The anti-sigma F factor antagonist from Thermoanaerobacteraceae posed a problem of mixed chemistry. At this site, helices presented hydrophobic side chains beside lysine and arginine, while nearby loops offered acids, histidines and a phenylalanine. An antibody had to cover the nonpolar surfaces without leaving the polar groups stranded.

Target sequence: MGAKFSKKDSTLVVKIEGELDHHEAERVKRAIDEEYEKKSCKNMIFELKNLTFMDSSGIGVIIGRYKKVKNNGGKVAIVNANQHLKKVIEVSGLLRIIKCYNSLEEAIKDM

Starting antibody Fv: VH: EVQLQQSGPELVKPGASVKISCKASGYDSDDHQMNWMKQSPEKSLEWIGEILIFLDKTTDNQKFKAKATLTVDKSSSTAYMQLKSLTSEDSAVYYCARDSLDYWGQGTSVTVSS VL: DIVLTQSPASLAVSLGQRATISCRASESVKSGNSDRLQWYQQKPGQPPKVLIYAASKLHSGVPARFSGSGSGTDFSLNIHPVEEDDIAMYFCQQYKERPVTFGGGTKLEIK

Structure prediction before any mutation:
């Protein structure tokens, strides 16, 4: 459905809801990039509590934002993914570069 | 503007190997997956596997694990598939395709002649 | 592996009429809130092109005379009205799980 944004200190919190597939991926990544730059954020947290599906296009959105944030000296985390999404994240290999947390509060402490 | 340009047709002998290339342009290929498909003469499509380019991580269809090896050269934005121990049953058109198979290369014909 | 069975193998339809192509999955392709089924058109000498994703959603740039329906294990592609440009092979494909699998294809001809 789309992305919603909030900011905690220098961290952009990106709440992705619904499904992140090849239809939505380009629009969502542009919205994230605009908000990240507009608010001059350093870090980024993907809040996935209400994300029900993600395919390889969605994995690409996360990877691209990881590269952008890392190049800016920031950190990226994922929080609140459901069991299905945790499996998708694990199989994709994203855990090699991004930590998953069970709450936003835990992720912010590491930012 | 997304383009996937594959290498040209291959005519090879049984037992040989062939390496097919797929050069990506018009997007940041490093953020994406590349898939490989086989289309046999009866028009059947089969997924061979995928490589997540940034992480250099492959996922193979078990059916093709002994036949195909997927690699990537990030500096040239080029994905490769090597087919080994070729037989006449490997004669097919092979495609690369991005992510959820939304963009496809033009195909590479491989003919294994006896 | 999820096996996709298409019917018919070939279909001849008069210009302006309706073509209906069936795809049956050996098990449900539902993941999250959507069925993970795509439809492709392939013309001779060309790679496949996406028509429909998520069983019923029209891919960008595809004419509205193409539509998809169904859920779970039973799906249909409809073409109405059929035009000469629609002479092609049509495939269904599931992306719920790996390995990604395809239907055997349906050839559409004009009679």
């Amino acid at each position: 459905m789309g992305a919603k944004f909030s900011k905690k200190d220098s961290t952009l919190v990106v709440k992705i809801e619904g499904e992140l597939d090849h239809h939505e991926a380009e629009r969502v990544k542009r919205a994230i990039d605009e908000e990240y730059e507009k608010k001059s954020c350093k870090n980024m947290i993907f809040e996935l509590k209400n994300l029900t599906f993600m395919d390889s296009s969605g994995i690409g959105v996360i990877i691209g934002r990881y590269k952008k944030v890392k190049n800016n000296g920031g950190k990226v985390a994922i929080v609140n993914a459901n069991q299905h999404l945790k499996k998708v994240i694990e199989v994709s290999g994203l855990l090699r570069i991004i930590k998953c947390y069970n709450s936003l509060e835990e992720a912010i402490k590491d930012m | 503007e997304v383009q996937l340009q594959q290498s040209g047709p291959e005519l090879v002998k049984p037992g040989a190997s062939v390496k097919i290339s797929c050069k990506a342009s018009g997007y940041d290929s490093d953020d994406h997956q590349m898939n490989w498909m086989k289309q046999s003469p009866e028009k059947s499509l089969e997924w061979i596997g995928e490589i997540l380019i940034f992480l250099d991580k492959t996922t193979d269809n078990q059916k093709f694990k002994a036949k195909a090896t997927l690699t990537v050269d990030k500096s040239s934005s080029t994905a490769y598939m090597q087919l080994k121990s070729l037989t006449s049953e490997d004669s097919a058109v092979y495609y690369c395709a991005r992510d959820s198979l939304d963009y496809w290369g033009q195909g590479t014909s491989v003919t294994v002649s006896s | 592996d999820i096996v996709l069975t298409q019917s018919p193998a070939s279909l001849a339809v008069s210009l302006g009429q309706r073509a209906t192509i069936s795809c049956r999955a050996s098990e449900s392709v539902k993941s999250g809130n959507s069925d993970r089924l795509q439809w492709y058109q392939q013309k001779p000498g060309q790679p496949p092109k996406v028509l429909i994703y998520a069983a019923s959603k029209l891919h960008s740039g595809v004419p509205a005379r193409f539509s998809g329906s169904g859920s779970g294990t039973d799906f249909s592609l409809n073409i109405h009205p059929v035009e000469e440009d629609d002479i092609a092979m049509y495939f269904c494909q599931q992306y719920k799980e790996r390995p990604v699998t395809f239907g055997g294809g349906t050839k559409l001809e004009i009679k």

Nothing here was measured experimentally; all structures and binding effects were computational predictions. Residues are numbered sequentially along each chain, and those labelled heavy or light belong to the antibody. Each variant was made from, and compared with, the running best, initially the starting design.

## Variant 1: heavy S100P

Heavy Ser100, in CDR-H3, lay against target His22 and hydrogen-bonded to Asp55 and, through its backbone, Ser56. Proline was predicted to weaken binding. It kept the His22 contact but neither hydrogen bond, plausibly because it lacks both a hydroxyl and a backbone NH.

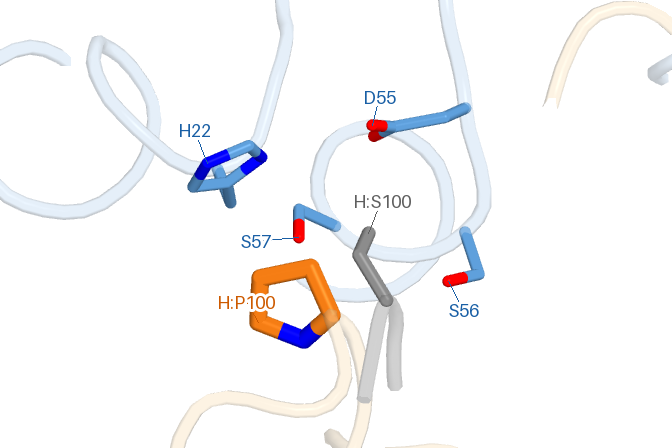
Heavy S100P, with the old side chain gray, the new one orange, and target His22, Asp55, Ser56 and Ser57 blue. These views use one predicted model apiece and draw its polar contacts as dashes; a bond that most other predictions lack is treated as absent in the text.

## Variant 2: heavy L55R

In CDR-H2, heavy Leu55 rested on target Gly93 and Ile97, its backbone hydrogen-bonded to Arg96. The predicted effect of arginine was strongly negative. No reliable binding geometry emerged, although a long, positive side chain may have fitted poorly beside Ile97 and the like-charged Arg96.

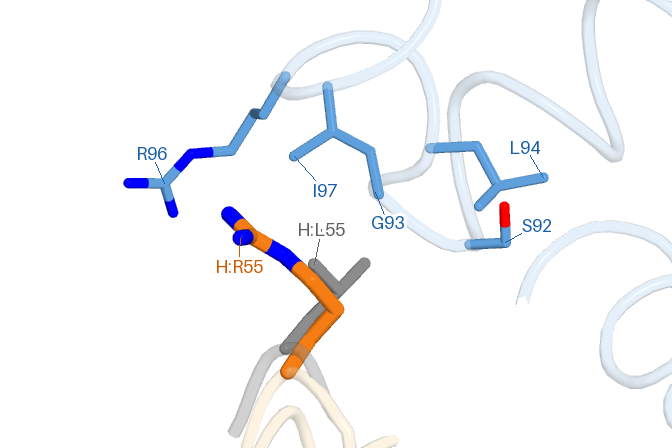
Heavy L55R near target Gly93, Arg96 and Ile97.

## Variant 3: light G32V

Light Gly32, in CDR-L1, only grazed target Thr52. The valine variant scored below the running best. Valine packed against target Thr52 and His84, but neighboring light Ser31 lost its contact with Phe53 and its hydrogen bond to His84. The added bulk probably disturbed the loop.

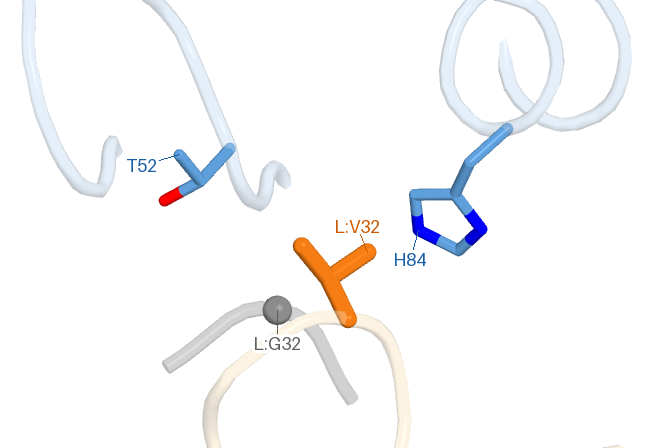
Light G32V beside target Thr52 and His84.

## Variant 4: heavy L52I

Heavy Leu52, in CDR-H2, contacted target Ile59 and Ile63. Isoleucine was predicted to be neutral and was not kept. It met target Ser92 instead, while heavy Ser100 gained a hydrogen bond to Ser56, so gains and losses may have balanced.

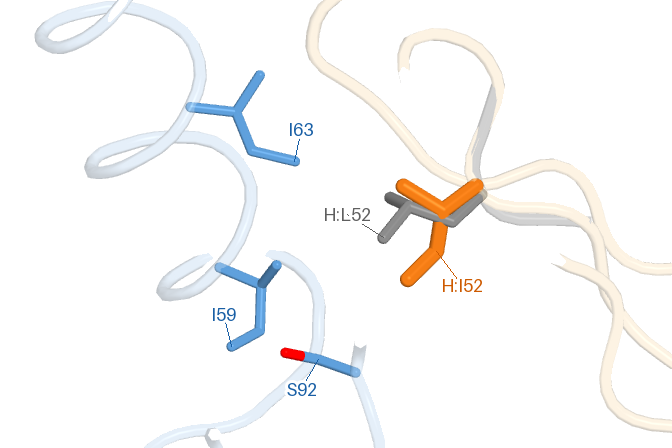
Heavy L52I with target Ile59, Ile63 and Ser92.

## Variant 5: heavy D31G and F54H

Heavy Asp31, in CDR-H1, touched target Gly64 and formed a salt bridge with Lys67. Heavy Phe54, in CDR-H2, nestled among target Ile63, Tyr66, Lys67 and Ile97. Together, the mutations were predicted to destabilize the complex. Glycine lost the salt bridge, histidine reached only Ile63 and Lys67, and hydrogen bonds to target Ser56 and His84 disappeared elsewhere. This variant could not separate the two effects.

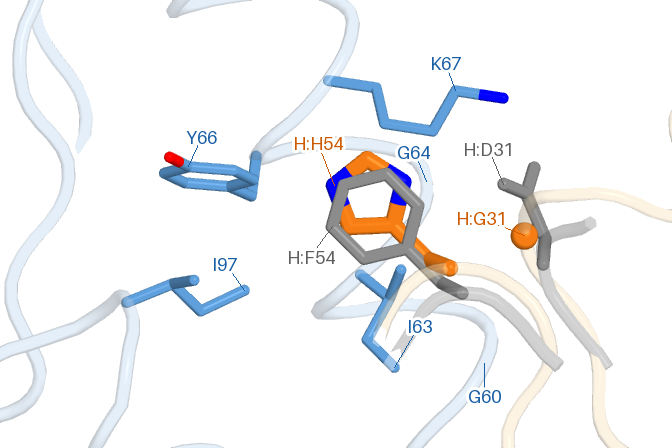
Heavy D31G and F54H near target Ile63, Gly64, Tyr66, Lys67 and Ile97.

## Variant 6: heavy F54R

Arginine replaced the heavy Phe54 ring that lay against target Ile63, Tyr66, Lys67 and Ile97. This was predicted to be highly deleterious. The antibody could not be placed with confidence; a likely cause was positive charge on a largely nonpolar patch bordered by Lys67.

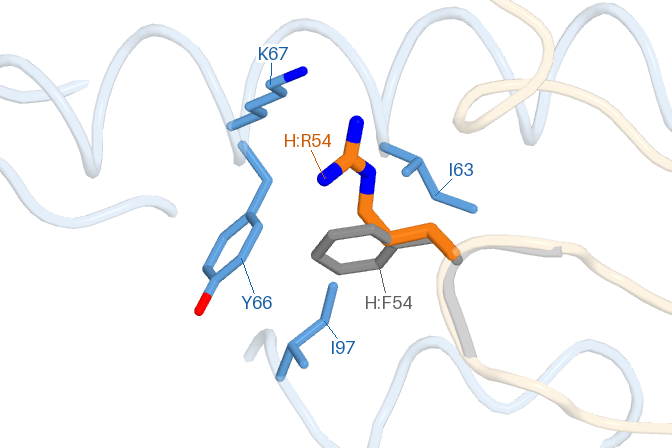
Heavy F54R among target Ile63, Tyr66, Lys67 and Ile97.

## Variant 7: heavy D31G

Heavy Asp31, which touched target Gly64 and paired with Lys67, was now mutated alone. The predicted effect was negative. Glycine merely skimmed target Gly60, Ile63 and Gly64, and new packing between heavy Asp30 and Lys67 apparently could not replace the lost salt bridge.

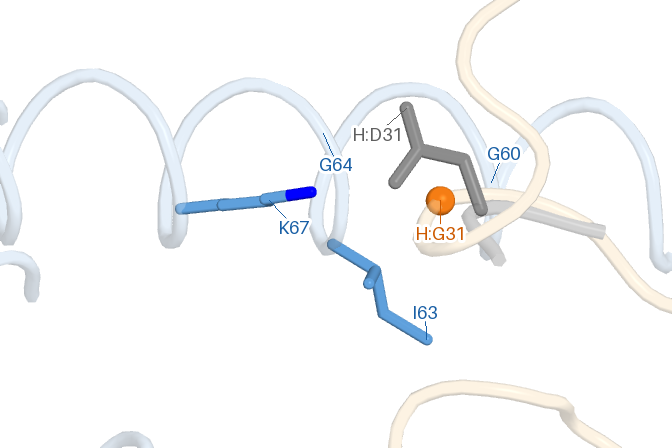
Heavy D31G with target Gly60, Ile63, Gly64 and Lys67.

## Variant 8: light Y95W

Light Tyr95, in CDR-L3, leaned on target Phe53. Tryptophan was predicted to weaken binding. It left Phe53 for faint contact with Asp55 and Ser56, while heavy Ser100 switched a hydrogen bond from target Asp55 to His22. The larger ring probably could not reproduce the aromatic fit.

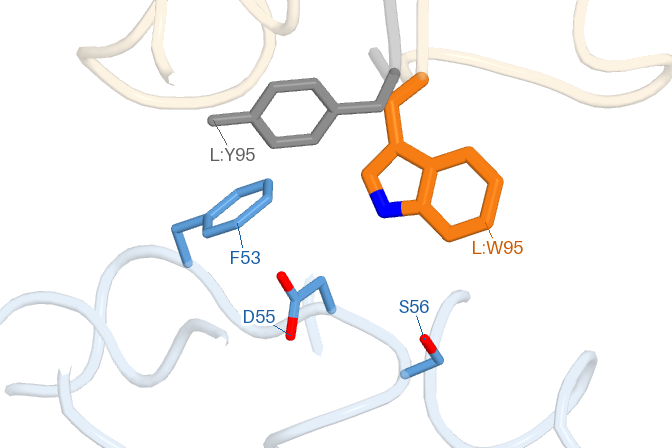
Light Y95W beside target Phe53, Asp55 and Ser56.

## Variant 9: heavy K57L

Heavy Lys57, in CDR-H2, ran along target Ser92, Gly93 and Arg96 and hydrogen-bonded to the backbone of Val91. With leucine, the design scored far below the running best. Only the Arg96 contact survived at this position. Nearby, heavy Leu55 lost its hydrogen bond to Arg96 and heavy Leu52 left Ile59, suggesting that lysine's reach and amino group had helped seat the loop.

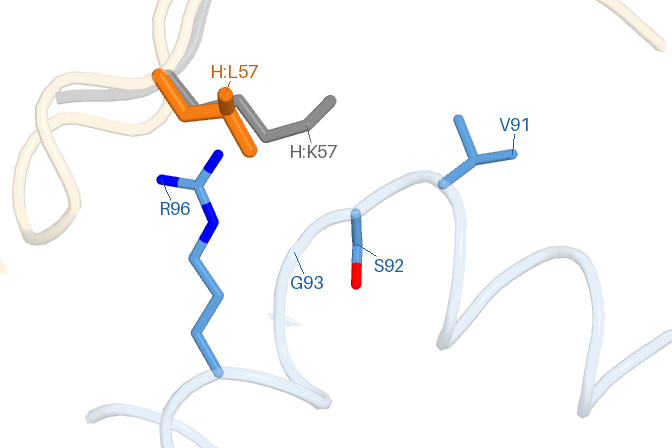
Heavy K57L near target Val91, Ser92, Gly93 and Arg96.

## Variant 10: light H59E

Light His59, in CDR-L2, made only glancing contact with target His22. Glutamate was predicted to stabilize the complex, and this variant replaced the starting design as the running best. Light Glu59 hydrogen-bonded to His22, as did heavy Ser100, which gave up its packing there and its bond to Asp55. A carboxylate is a good acceptor for a histidine NH, which likely explained the gain.

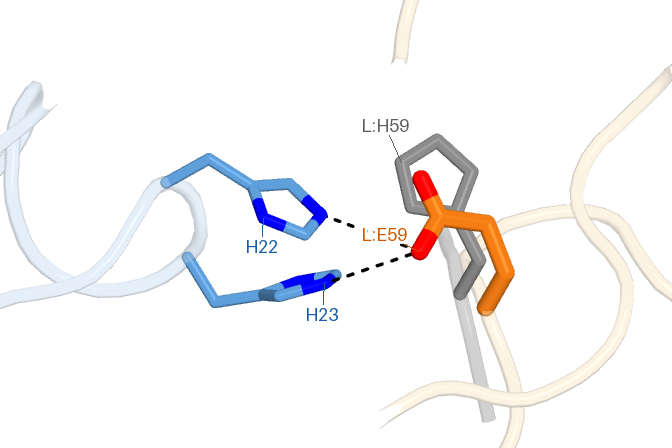
Light H59E with target His22 and His23.

## Variant 11: heavy D30E

Heavy Asp30, in CDR-H1, formed a salt bridge with target Lys67. Lengthening it to glutamate was predicted to be beneficial, and the mutation was carried forward. The bridge persisted, and heavy Asp102 gained contact with target His22. The extra methylene may have eased the charge pairing, though the contacts did not establish this.

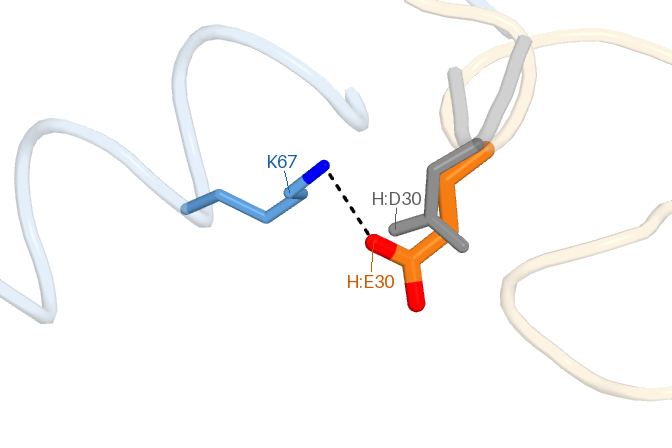
Heavy D30E beside target Lys67.

## Variant 12: light N33L

In the running best, light Asn33 of CDR-L1 just brushed target Glu19 and Thr52. Leucine left predicted binding essentially unchanged and was not adopted. Its contacts were equally marginal, suggesting that this side chain contributed little.

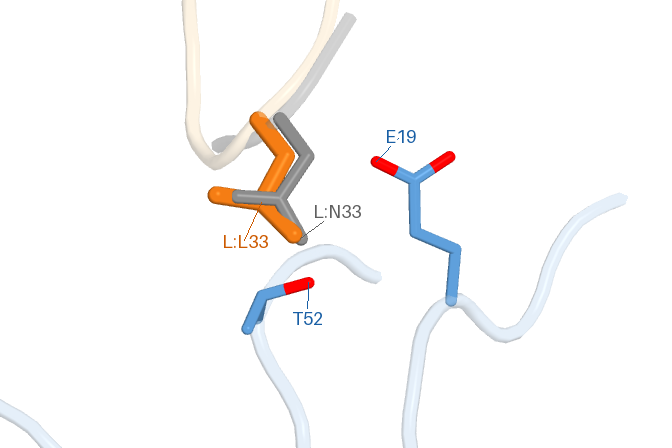
Light N33L near target Glu19 and Thr52.

## Variant 13: heavy F54Y and light S34N

Heavy Phe54 packed against target Ile63, Tyr66, Lys67 and Ile97, while light Ser34, in CDR-L1, hydrogen-bonded to target Glu19. The pair of mutations was predicted to strengthen binding, and both entered the running best. Each new residue kept its predecessor's partners: tyrosine preserved an aromatic ring, and asparagine could still donate a hydrogen bond. These contacts did not explain the gain, and neither mutation could be credited alone.

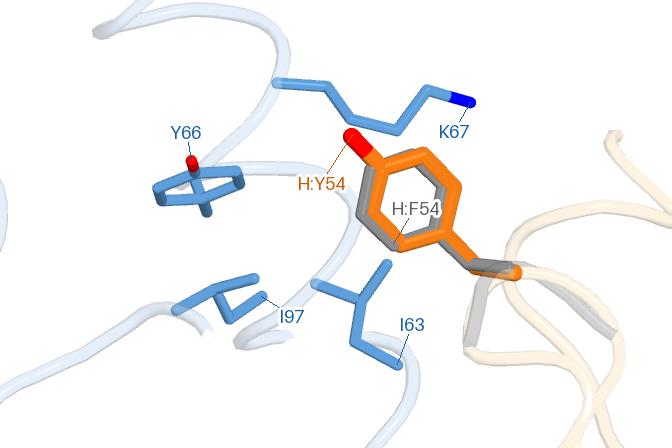
Heavy F54Y among target Ile63, Tyr66, Lys67 and Ile97.

## Variant 14: heavy L55Y

Heavy Leu55 still touched target Gly93 and Ile97, with a backbone hydrogen bond to Arg96. Tyrosine was predicted to destabilize the complex severely. It contacted all three, reached Ile63 and hydrogen-bonded to the Gly93 backbone. However, heavy Leu52 lost target Ile59 and Ile63, and heavy Tyr54 lost Tyr66. Despite further gains elsewhere, the large ring seemed to crowd its neighbors out of more valuable packing.

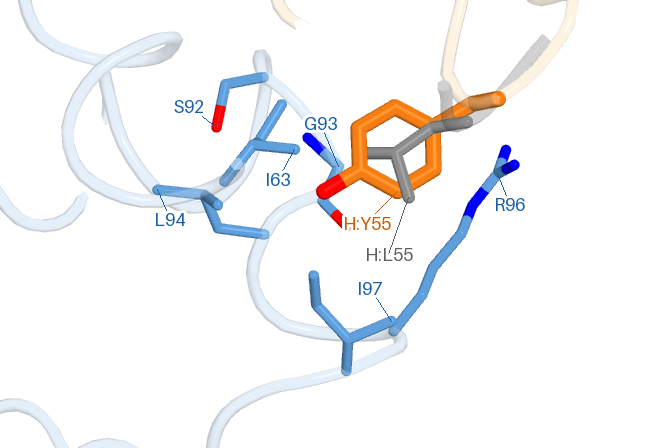
Heavy L55Y with target Ile63, Gly93, Arg96 and Ile97.

## Variant 15: heavy S100P

By this stage, heavy Ser100 hydrogen-bonded to target His22. The predicted effect of proline was again negative. Simple packing replaced that bond and, although some contacts formed elsewhere, heavy Leu52 lost target Ile59 and Ser92 while heavy Tyr54 lost Ile97. In both backgrounds, lost hydrogen bonding and a constrained backbone were plausible causes.

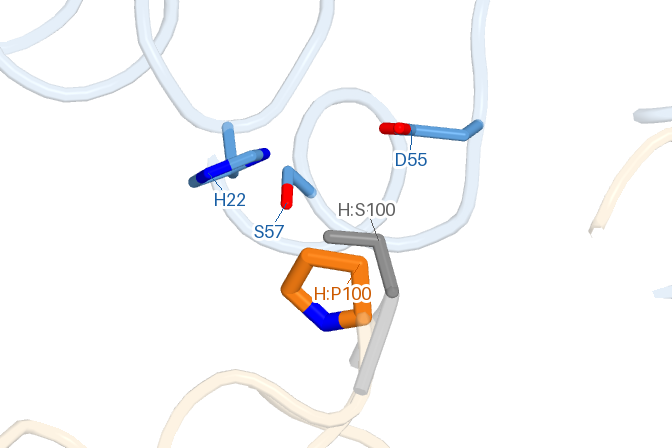
Heavy S100P beside target His22, Asp55 and Ser57.

## Variant 16: light N33L

Light Asn33, now next to light Asn34, remained at the fringe of target Glu19 and Thr52. The leucine variant scored about level with the running best and was set aside. It too scarcely reached those residues, consistent with a peripheral position.

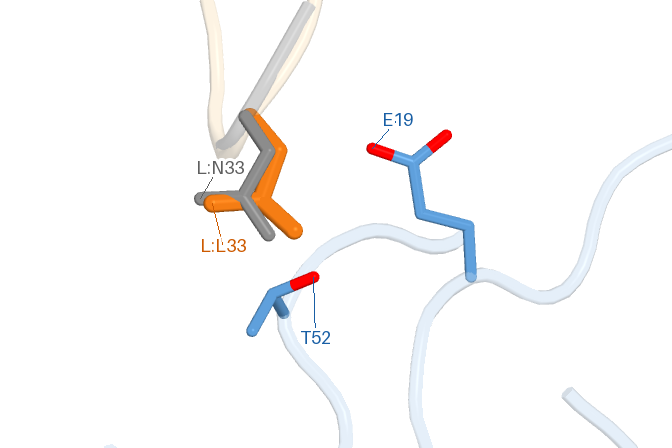
Light N33L with target Glu19 and Thr52.

## The resulting design and its lessons

The overall best was variant 13, carrying heavy D30E and F54Y with light S34N and H59E. It was predicted to bind far better than the starting design, with a confidently modelled interface.

Final sequence: VH: EVQLQQSGPELVKPGASVKISCKASGYDSEDHQMNWMKQSPEKSLEWIGEILIYLDKTTDNQKFKAKATLTVDKSSSTAYMQLKSLTSEDSAVYYCARDSLDYWGQGTSVTVSS VL: DIVLTQSPASLAVSLGQRATISCRASESVKSGNNDRLQWYQQKPGQPPKVLIYAASKLESGVPARFSGSGSGTDFSLNIHPVEEDDIAMYFCQQYKERPVTFGGGTKLEIK

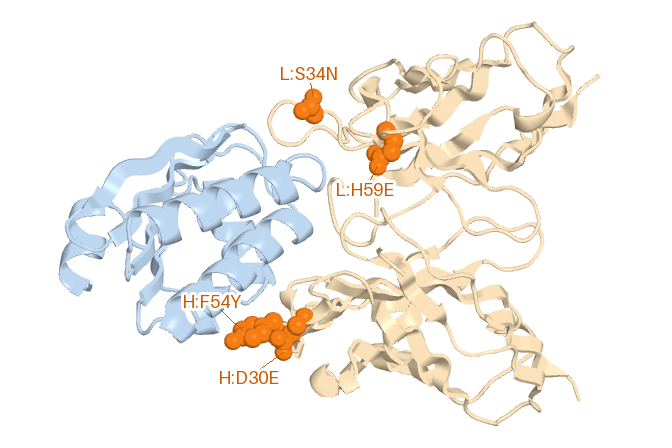
The whole final complex, with the target pale blue, the antibody pale orange and side chains that differ from the start as orange spheres.

On the target's helices, the predictions favored a closely fitted CDR-H2: an aliphatic residue at heavy 52, an uncharged aromatic ring at heavy 54 against target Ile63, Tyr66 and Ile97, leucine at heavy 55, and lysine at heavy 57 reaching the target Val91 backbone. They also favored acids at heavy 30 and 31 around target Lys67, with glutamate preferred at 30.

Along the target's loops, they favored hydrogen-bonding partners: glutamate at light 59 for His22 and His23, serine at heavy 100 for His22, and a donor at light 34 for Glu19. Tyrosine at light 95 covered target Phe53, helped by light Arg36, which also paired with Glu19 but was never varied.

The predictions disfavored arginine at heavy 54 or 55, proline at heavy 100, removal of the charged side chains at heavy 31 or 57, and extra bulk at heavy 55, light 32 or light 95. New contacts at one position were a poor trade when its neighbors lost theirs.